# Nanobody variants against a YCII-related domain-containing protein

Target, a YCII-related domain-containing protein from Flavobacteriaceae: MKEFMFLFRGDNEVWDSKSPEEQQKHMQEWQKWIGEMAQQEKFVGGERLYSHGNTIHPGGTKVTDRPLTEGKELVGGYLVIKANNLGEATEMAKDCPALQWDSYVEVREVWPES

Starting nanobody (VHH): EVQLVESGGGVVQPGGSLRLSCAASGSILNFVYMYWYRQAAGIERELIATINFLDDTNYVDSVKGRFTISRDNSENTMYLQMNSLRAEDTGLYYCAALYLKGGRWKQYWGQGTLVTVSS

Structure prediction before any mutation:
């Protein structure tokens, strides 16, 4: 199987506006979704990112104290999964809980190890 | 980095019992799921039992009623109790776990332990 990266994009306004109970329920939906992929041997790993960071511009001398993208285009995390092709990876991503919370899932093929 | 090590495999007569262990090198409190898989020679690996962090369990039909998955957080170990063993239960048994802490997700695998059911 090939590897695909899910890039989760959006700002945290919807998440931050929810109660701790609603956030916990949403986390349980993530656990279920990822758990199902893992049980099918289709899950590799992933990380959530903070929204702060720096951008080094072309040439390497200019640094801005924010990510290159903001708002709905900001990458807030990623997962790596296994699928046979982009179509299958896309179908797997449609069940992502983030899609109910005004967020996007971008699906990209990972360069092979060899 | 967590490592999973299976043990308890061996040779047993049909109808016998065996208990497999999956010891983690660290705490299992952050494993949202732990699993047992088995692989017979020339066959694709099969998921046979799961346990989540709330101790909810699930089994495939071929082992239901005969196998019991459990875990002990104080020993950082998952178990598979296998009763009423049959020749078709022969294979390499793997444990695996899905880790979640903070924002990090990771899948861990053991190396496997061999179970042989023969007279």
């Amino acid at each position: 199987m090939k590897e695909f990266m899910f890039l989760f994009r959006g700002d945290n306004e919807v998440w931050d506006s929810k109660s701790p109970e609603e956030q916990q329920k949403h986390m349980q939906e993530w656990q279920k979704w990822i758990g199902e992929m893992a049980q099918q041997e289709k899950f590799v790993g992933g990380e959530r990112l903070y929204s702060h960071g720096n951008t080094i511009h072309p040439g390497g001398t200019k640094v801005t104290d924010r990510p290159l993208t903001e708002g709905k285009e900001l990458v807030g995390g990623y997962l790596v999964i296994k699928a046979n092709n982009l179509g299958e990876a896309t179908e797997m991503a449609k069940d992502c809980p983030a899609l109910q919370w005004d967020s996007y899932v971008e699906v990209r093929e990972v360069w092979p190890e060899s | 980095e967590v490592q999973l090590v299976e043990s308890g495999g061996g040779v047993v007569q049909p109808g016998g019992s065996l208990r497999l262990s999956c010891a983690a090198s660290g705490s299992i409190l952050n494993f949202v799921y732990m699993y047992w898989y088995r692989q017979a020679a020339g066959i694709e690996r099969e998921l046979i039992a799961t346990i989540n962090f709330l101790d909810d369990t699930n089994y495939v039909d071929s082992v239901k009623g005969r196998f019991t998955i459990s875990r002990d957080n104080s020993e950082n170990t998952m178990y598979l109790q296998m009763n009423s063993l049959r020749a078709e239960d022969t294979g390499l048994y793997y444990c695996a776990a899905l880790y979640l802490k903070g924002g990090r997700w990771k899948q861990y695998w053991g190396q496997g332990t061999l179970v042989t059911v023969s007279s």

The site combined a target helix, from Met27 to Gln39, with a loop bearing Glu41 and Phe43 and a strand from Val44 to Arg48. The binder's CDR1 lay against the helix, while its framework met target Gln39 and Glu41. CDR3 ran along the strand and placed binder Leu98 and Trp105 against a hydrophobic patch around target Ile34 and Phe43.

Residues were numbered sequentially along each chain, not by an antibody scheme. All structures, and whether binding rose or fell, were computed predictions that no measurement confirmed. Each step was made from and compared with the current lead, initially the starting nanobody.

## Step 1: Tyr33Phe + Gly103Thr

Tyr33Phe + Gly103Thr sharply reduced predicted binding and was dropped. Binder Tyr33 had rested on target Gly35, and binder Gly103 had shared a backbone hydrogen bond with target Arg48. The variant could not be placed reliably. Threonine may have restricted a backbone shape that glycine allowed, but neither replacement was tested alone.

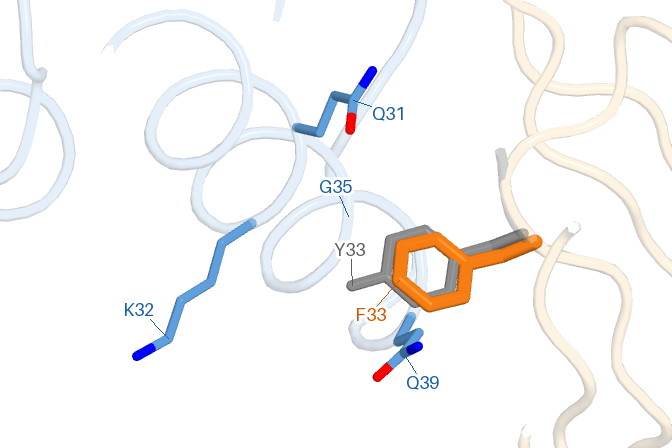
Tyr33Phe, with the old side chain in gray, the new one in orange, and target Gln31, Lys32, Gly35 and Gln39 in blue. Each close-up shows one of several predicted models, with close polar atoms joined by dashes; the text goes by what most predictions agree on, which may be fewer bonds.

## Step 2: Leu100Asn

Leu100Asn improved predicted binding, and the variant became the current lead. Leucine had leaned on target Gln31, which asparagine only grazed. A small polar residue may have suited this polar neighbor better, although the contacts alone did not explain the gain.

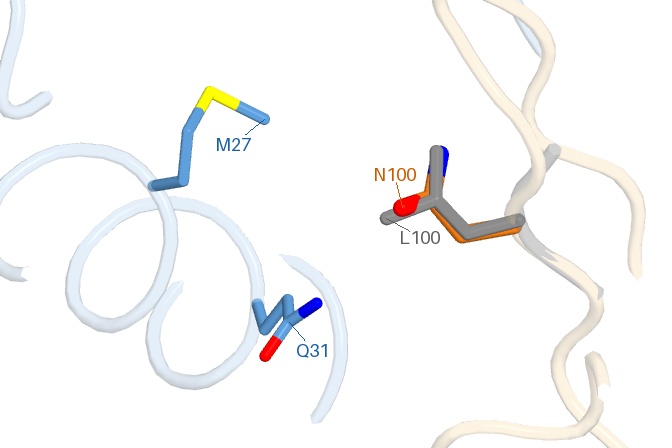
Leu100Asn beside target Met27 and Gln31.

## Step 3: Tyr33Gln + Leu98Arg

The predicted effect of Tyr33Gln + Leu98Arg was strongly negative, so the current lead stood. The pair removed the ring over target Gly35 and put a charge where leucine had met target Ile34, Ala38 and Phe43. No dependable binding pose emerged. Burying a charge was a plausible cause, though this step could not separate the replacements.

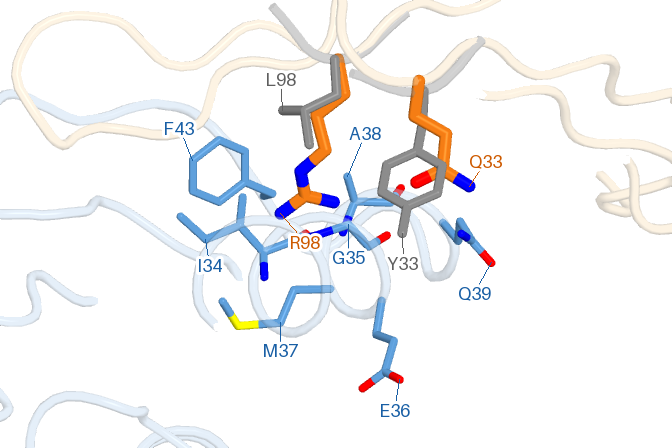
Tyr33Gln + Leu98Arg laid onto the earlier design's pose, near target Ile34, Gly35, Ala38 and Phe43.

## Step 4: Leu98Tyr + Trp105Ile

Leu98Tyr + Trp105Ile was computed to be highly unfavorable and was discarded. Both original residues had covered target Ile34 and Phe43, with the tryptophan also reaching Trp30, Gln31 and Leu79. The variant's placement was uncertain. Enlarging one side chain while shrinking the other probably spoiled their joint fit.

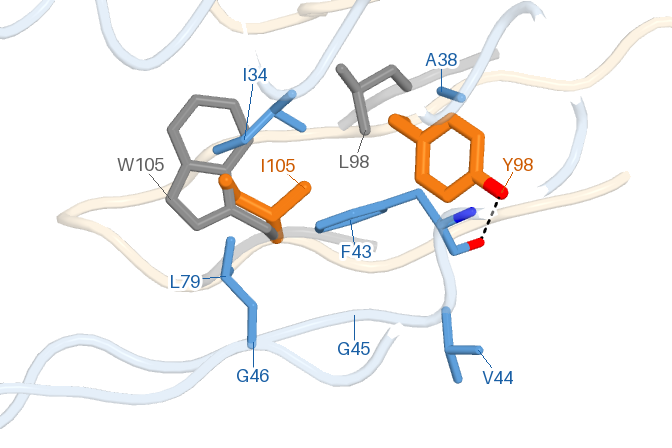
Leu98Tyr + Trp105Ile with target Ile34, Ala38, Phe43 and Leu79.

## Step 5: Phe53Asn + Lys106Arg

With Phe53Asn + Lys106Arg, predicted affinity increased, and both replacements were carried forward. Binder position 53 only brushed target Gln31 before and after. Binder Lys106 had skimmed target Phe43, Val44 and Gly45, whereas arginine hydrogen-bonded to the backbone of target Gly46 and formed a salt bridge with Glu47. Its branched, charged tip suited such partners, but the gain could be assigned only to the pair.

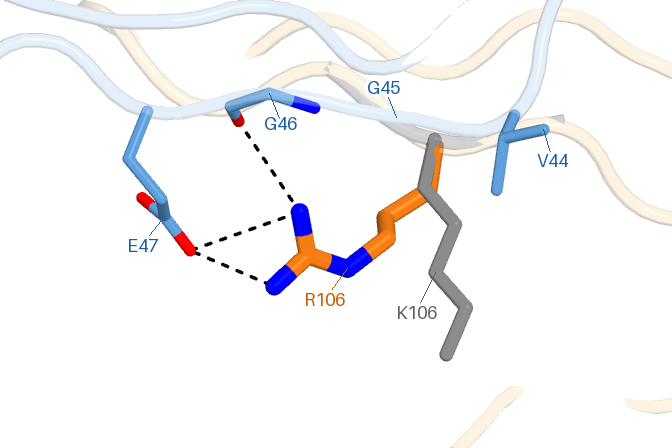
Lys106Arg alongside target Val44, Gly45, Gly46 and Glu47.

## Step 6: Gln107Val

The modelled interaction got stronger with Gln107Val, which joined the current lead. Glutamine had made only glancing contact with target Ala38, Phe43 and Val44. Valine settled against Phe43, probably extending the hydrophobic cover over that ring. Binder Tyr35 also gained a hydrogen bond to the backbone of target Gly35, and binder Trp105 closed against target Gly46.

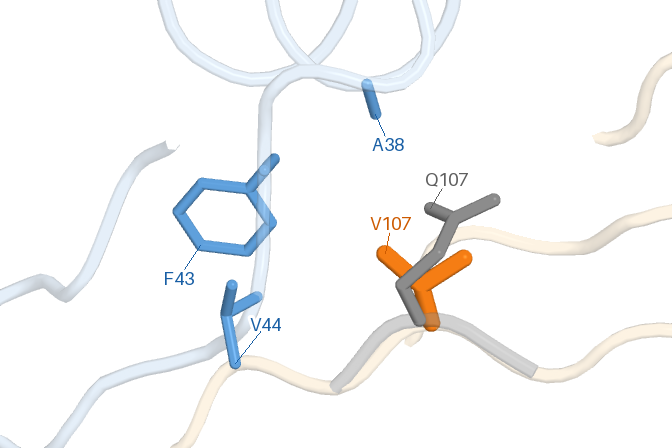
Gln107Val near target Ala38, Phe43 and Val44.

## Step 7: Val32Thr

Val32Thr left predicted binding essentially unchanged and was not adopted. Threonine, similar in shape to valine, kept the contact with target Gln31. Binder Trp105 lost its close fit against target Gly46, at no evident cost.

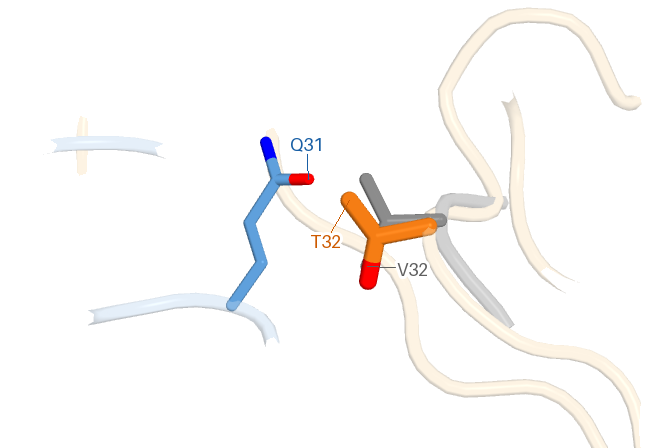
Val32Thr next to target Gln31.

## Step 8: Tyr35Asp

Predicted affinity decreased with Tyr35Asp, which was set aside. Tyrosine had hydrogen-bonded to the backbone of target Gly35 and lain across Ala38 and Gln39; aspartate offered only a hydrogen bond to Gln39. Binder Tyr33 took over the Gly35 bond and met Gln39 but left target Lys32, while binder Tyr37 lost its bond to the Ala38 backbone. The compensation was apparently incomplete.

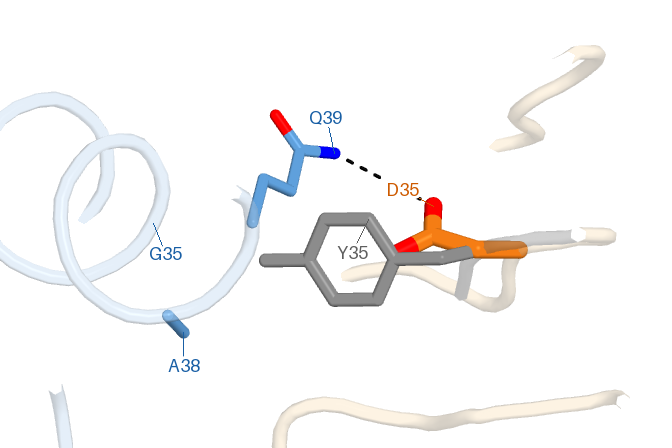
Tyr35Asp with target Gly35, Ala38 and Gln39.

## Step 9: Arg106Tyr

Arg106Tyr had a negative predicted effect, so arginine stayed. The hydrogen bond to the target Gly46 backbone and the salt bridge with Glu47 gave way to faint contact with target Phe43 and Val44. This single replacement suggested that arginine's polar interactions mattered in their own right.

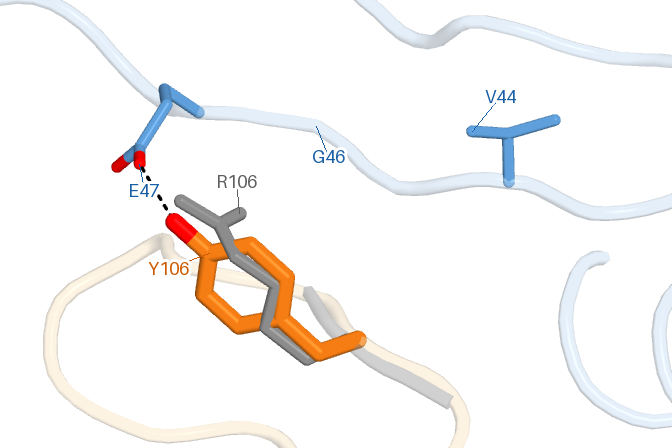
Arg106Tyr beside target Val44, Gly46 and Glu47.

## Step 10: Leu98Val + Arg104Asn

Leu98Val + Arg104Asn made the modelled interaction much weaker and was rejected. The shorter valine lost target Phe43 and scarcely reached Ile34 and Ala38. Asparagine gave up arginine's close contact and salt bridge with target Glu47. Elsewhere, binder Trp105 gained target Gly45 and binder Tyr33 lost target Lys32. Either replacement, or both, could have caused the decline.

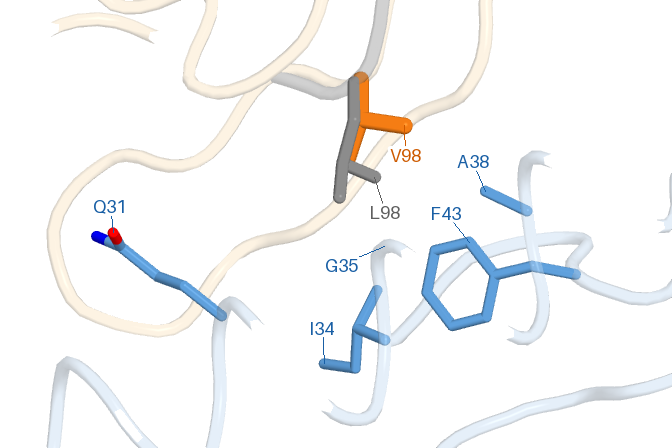
Leu98Val facing target Ile34, Ala38 and Phe43.

## Step 11: Tyr35Ser

Tyr35Ser was computed to be about neutral, and the current lead was retained. Serine lost tyrosine's hold on the helix and hardly reached target Gln39. Binder Tyr33 again left target Lys32, and binder Tyr37 lost its bond to target Ala38. Binder Thr50, however, now met Gln39, which may have offset the losses.

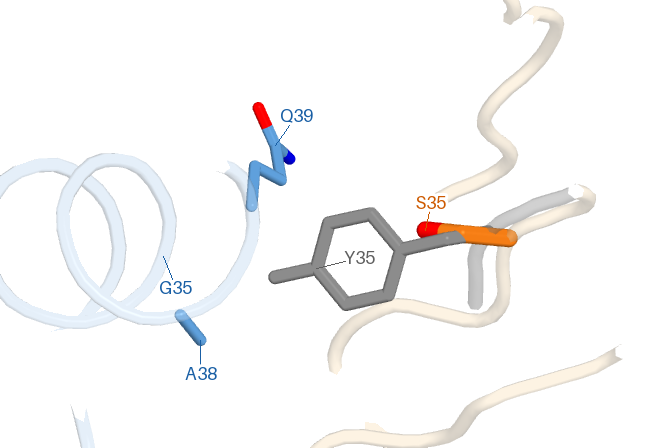
Tyr35Ser near target Gly35, Ala38 and Gln39.

## Step 12: Trp105Thr

Predicted binding was greatly reduced by Trp105Thr, so tryptophan remained. Threonine preserved the backbone hydrogen bond with target Gly46 and still touched Ile34 and Phe43, but no longer fitted against Trp30, Gln31, Gly46 or Leu79. The broad indole ring therefore seemed to supply something the backbone bond could not.

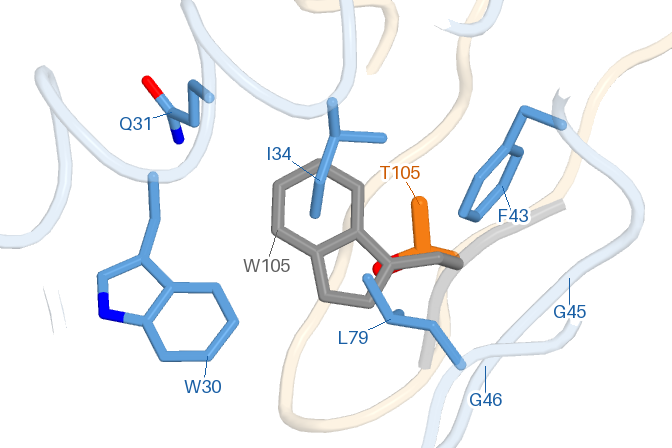
Trp105Thr among target Trp30, Gln31, Ile34, Phe43, Gly46 and Leu79.

## Step 13: Asn30Asp

Asn30Asp made no appreciable difference to predicted affinity and was not kept. Neither side chain at this CDR1 position had lasting contact with the target, consistent with tolerance of the added charge.

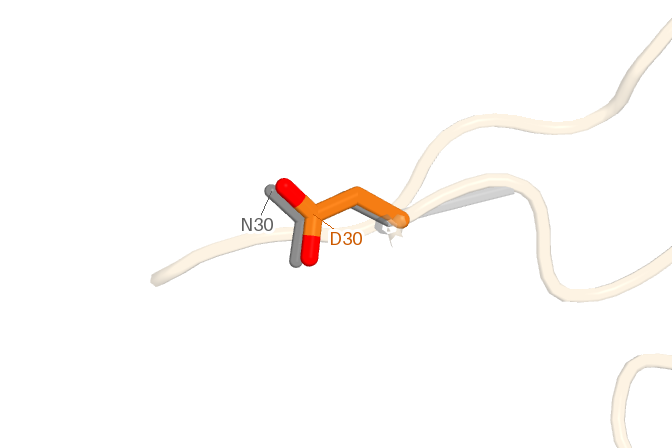
Asn30Asp, with no target residue close enough to be drawn.

## Step 14: Tyr35Arg

Tyr35Arg was computed to be strongly unfavorable and was dropped. Arginine kept the hydrogen bond to target Gly35 and the contact with Gln39, but lost Ala38. Binder Tyr33 and Tyr37 suffered the same losses as with serine, so those could not alone explain the result. A bulky charge with no acidic partner may have been costly.

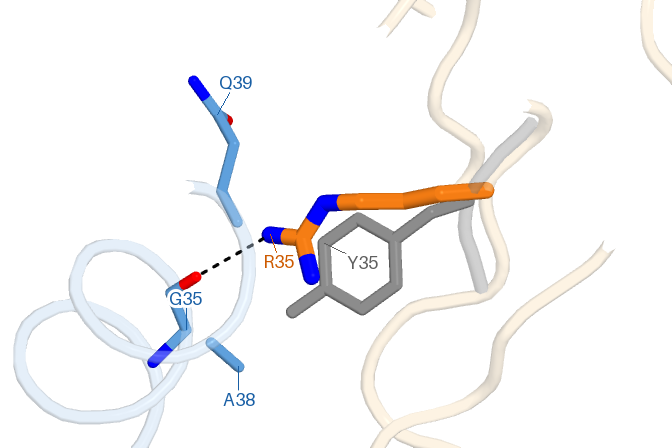
Tyr35Arg against target Gly35, Ala38 and Gln39.

## Step 15: Leu98Arg

On its own, Leu98Arg decreased predicted affinity steeply, and leucine was retained. Where leucine had nestled among target Ile34, Ala38 and Phe43, arginine yielded no trustworthy complex. It was thus enough to reproduce the result of step 3, probably because a long, charged side chain did not fit this nonpolar patch.

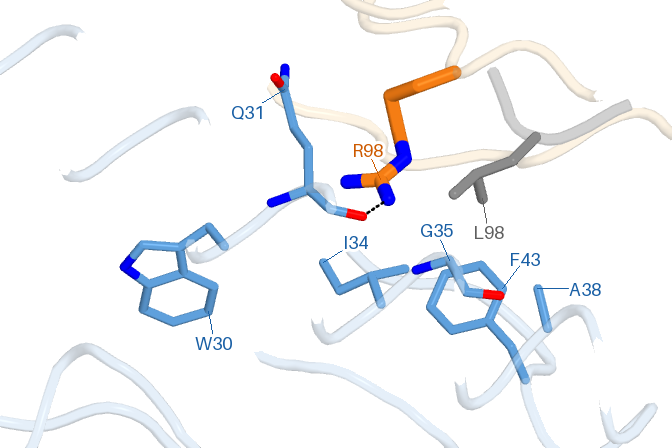
Leu98Arg with target Ile34, Gly35, Ala38 and Phe43.

## Step 16: Tyr35Phe

Predicted binding was about the same with Tyr35Phe, leaving the current lead in place. The ring still covered target Ala38 and Gln39, but had no hydroxyl to bond with target Gly35. Binder Tyr37 gained close contact with Gln39, while binder Tyr33 lost target Lys32. The hydroxyl appeared dispensable.

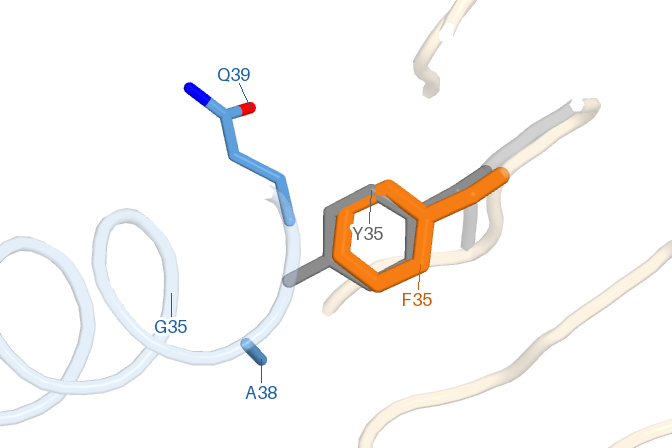
Tyr35Phe beside target Gly35, Ala38 and Gln39.

## Step 17: Tyr35Gln

The modelled interaction became far weaker with Tyr35Gln, which was discarded. Like serine, glutamine only brushed target Gln39, and binder Tyr33 lost target Lys32. Here, though, binder Tyr37 lost its hydrogen bonds to the backbones of both target Ala38 and Gln39, and binder Thr50 gained nothing. That wider disruption may have accounted for the difference.

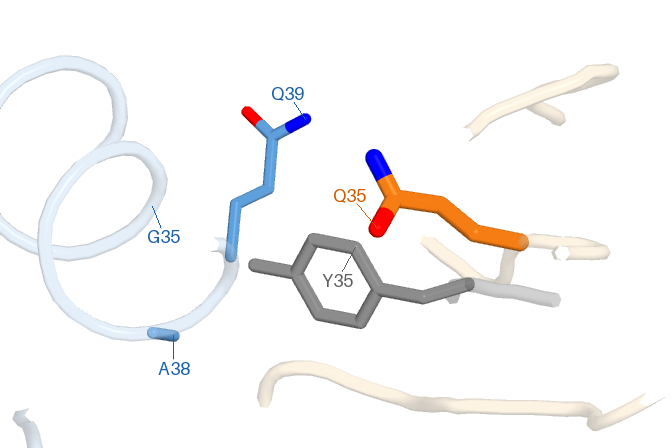
Tyr35Gln alongside target Gly35, Ala38 and Gln39.

## Step 18: Gly102Asp

The predicted effect of Gly102Asp was negligible, and glycine stayed. Both residues had only marginal contact with target Arg48. Despite the opposite charges, aspartate formed no salt bridge with it.

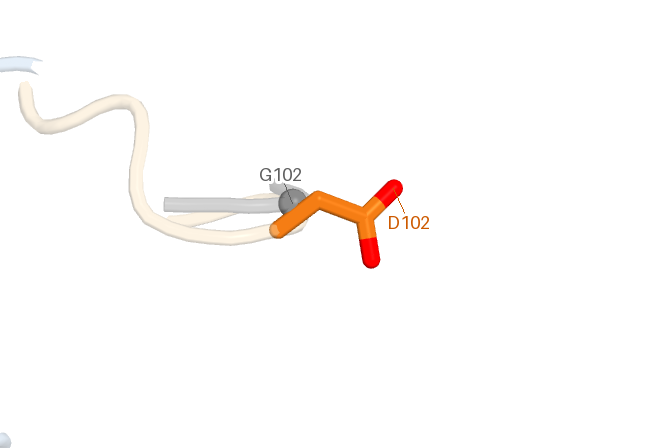
Gly102Asp, with no target residue near enough to appear.

## Step 19: Tyr35Gln + Trp105Leu

Tyr35Gln + Trp105Leu had a large negative predicted effect and was not carried forward. The pair removed the aromatic rings that had covered target Ala38 and Gln39 and the patch around Ile34 and Phe43, and the binding pose became unreliable. Tyr35Gln had already been very unfavorable alone, so the share due to Trp105Leu remained unknown.

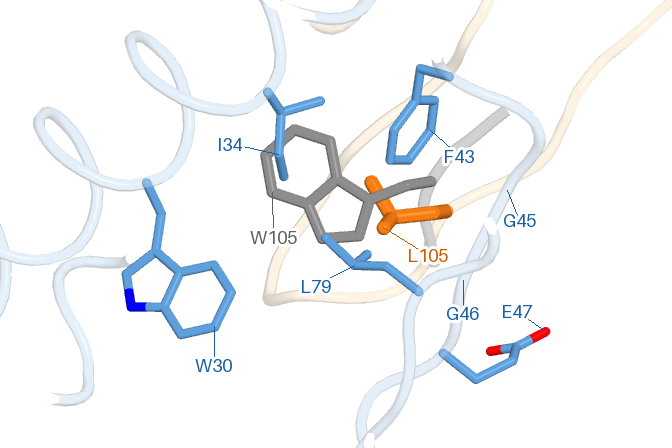
Trp105Leu among target Trp30, Ile34, Phe43, Gly46 and Leu79.

## The final design

The best design carried Phe53Asn + Leu100Asn + Lys106Arg + Gln107Val. Its predicted binding was greatly improved over the start, and its interface was modelled with confidence.

Final nanobody: EVQLVESGGGVVQPGGSLRLSCAASGSILNFVYMYWYRQAAGIERELIATINNLDDTNYVDSVKGRFTISRDNSENTMYLQMNSLRAEDTGLYYCAALYNKGGRWRVYWGQGTLVTVSS

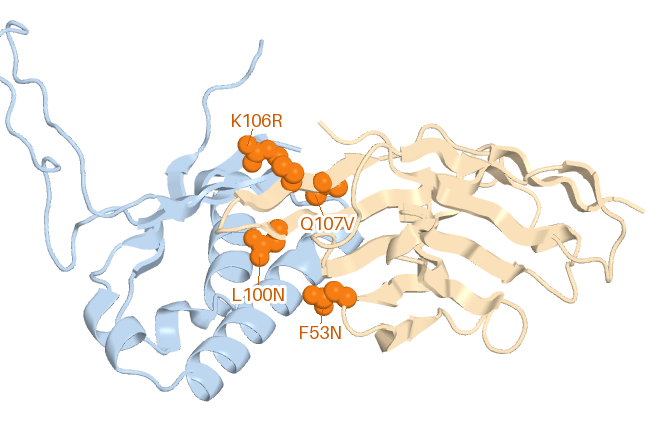
The whole final complex, with the target in pale blue, the binder in pale orange and the side chains that differ from the start as orange spheres.

## What this target wants from a binder

The predictions favored close hydrophobic cover of target Ile34 and Phe43, with leucine at binder position 98, tryptophan at 105 and valine at 107 beside the Phe43 ring. Arginine at 98 and threonine at 105 were each very costly alone, arguing against adding charge or losing aromatic surface there.

Along the target strand, they favored backbone hydrogen bonds from binder Gly103 and Trp105, with arginines at 104 and 106 pairing with target Glu47. The evidence was direct for Arg106, whereas Gly103 and Arg104 were changed only alongside other residues. At binder position 100, asparagine was preferred to leucine.

At the target helix, binder position 35 accepted tyrosine, phenylalanine or the small serine; aspartate and especially arginine and glutamine were the side chains to avoid. The best model also kept binder Tyr33 on the helix, binder Tyr37 bonded to its backbone, and binder Arg45 and Trp109 against target Glu41. The peripheral replacements at binder positions 30, 32 and 102 were tolerated but brought no predicted gain.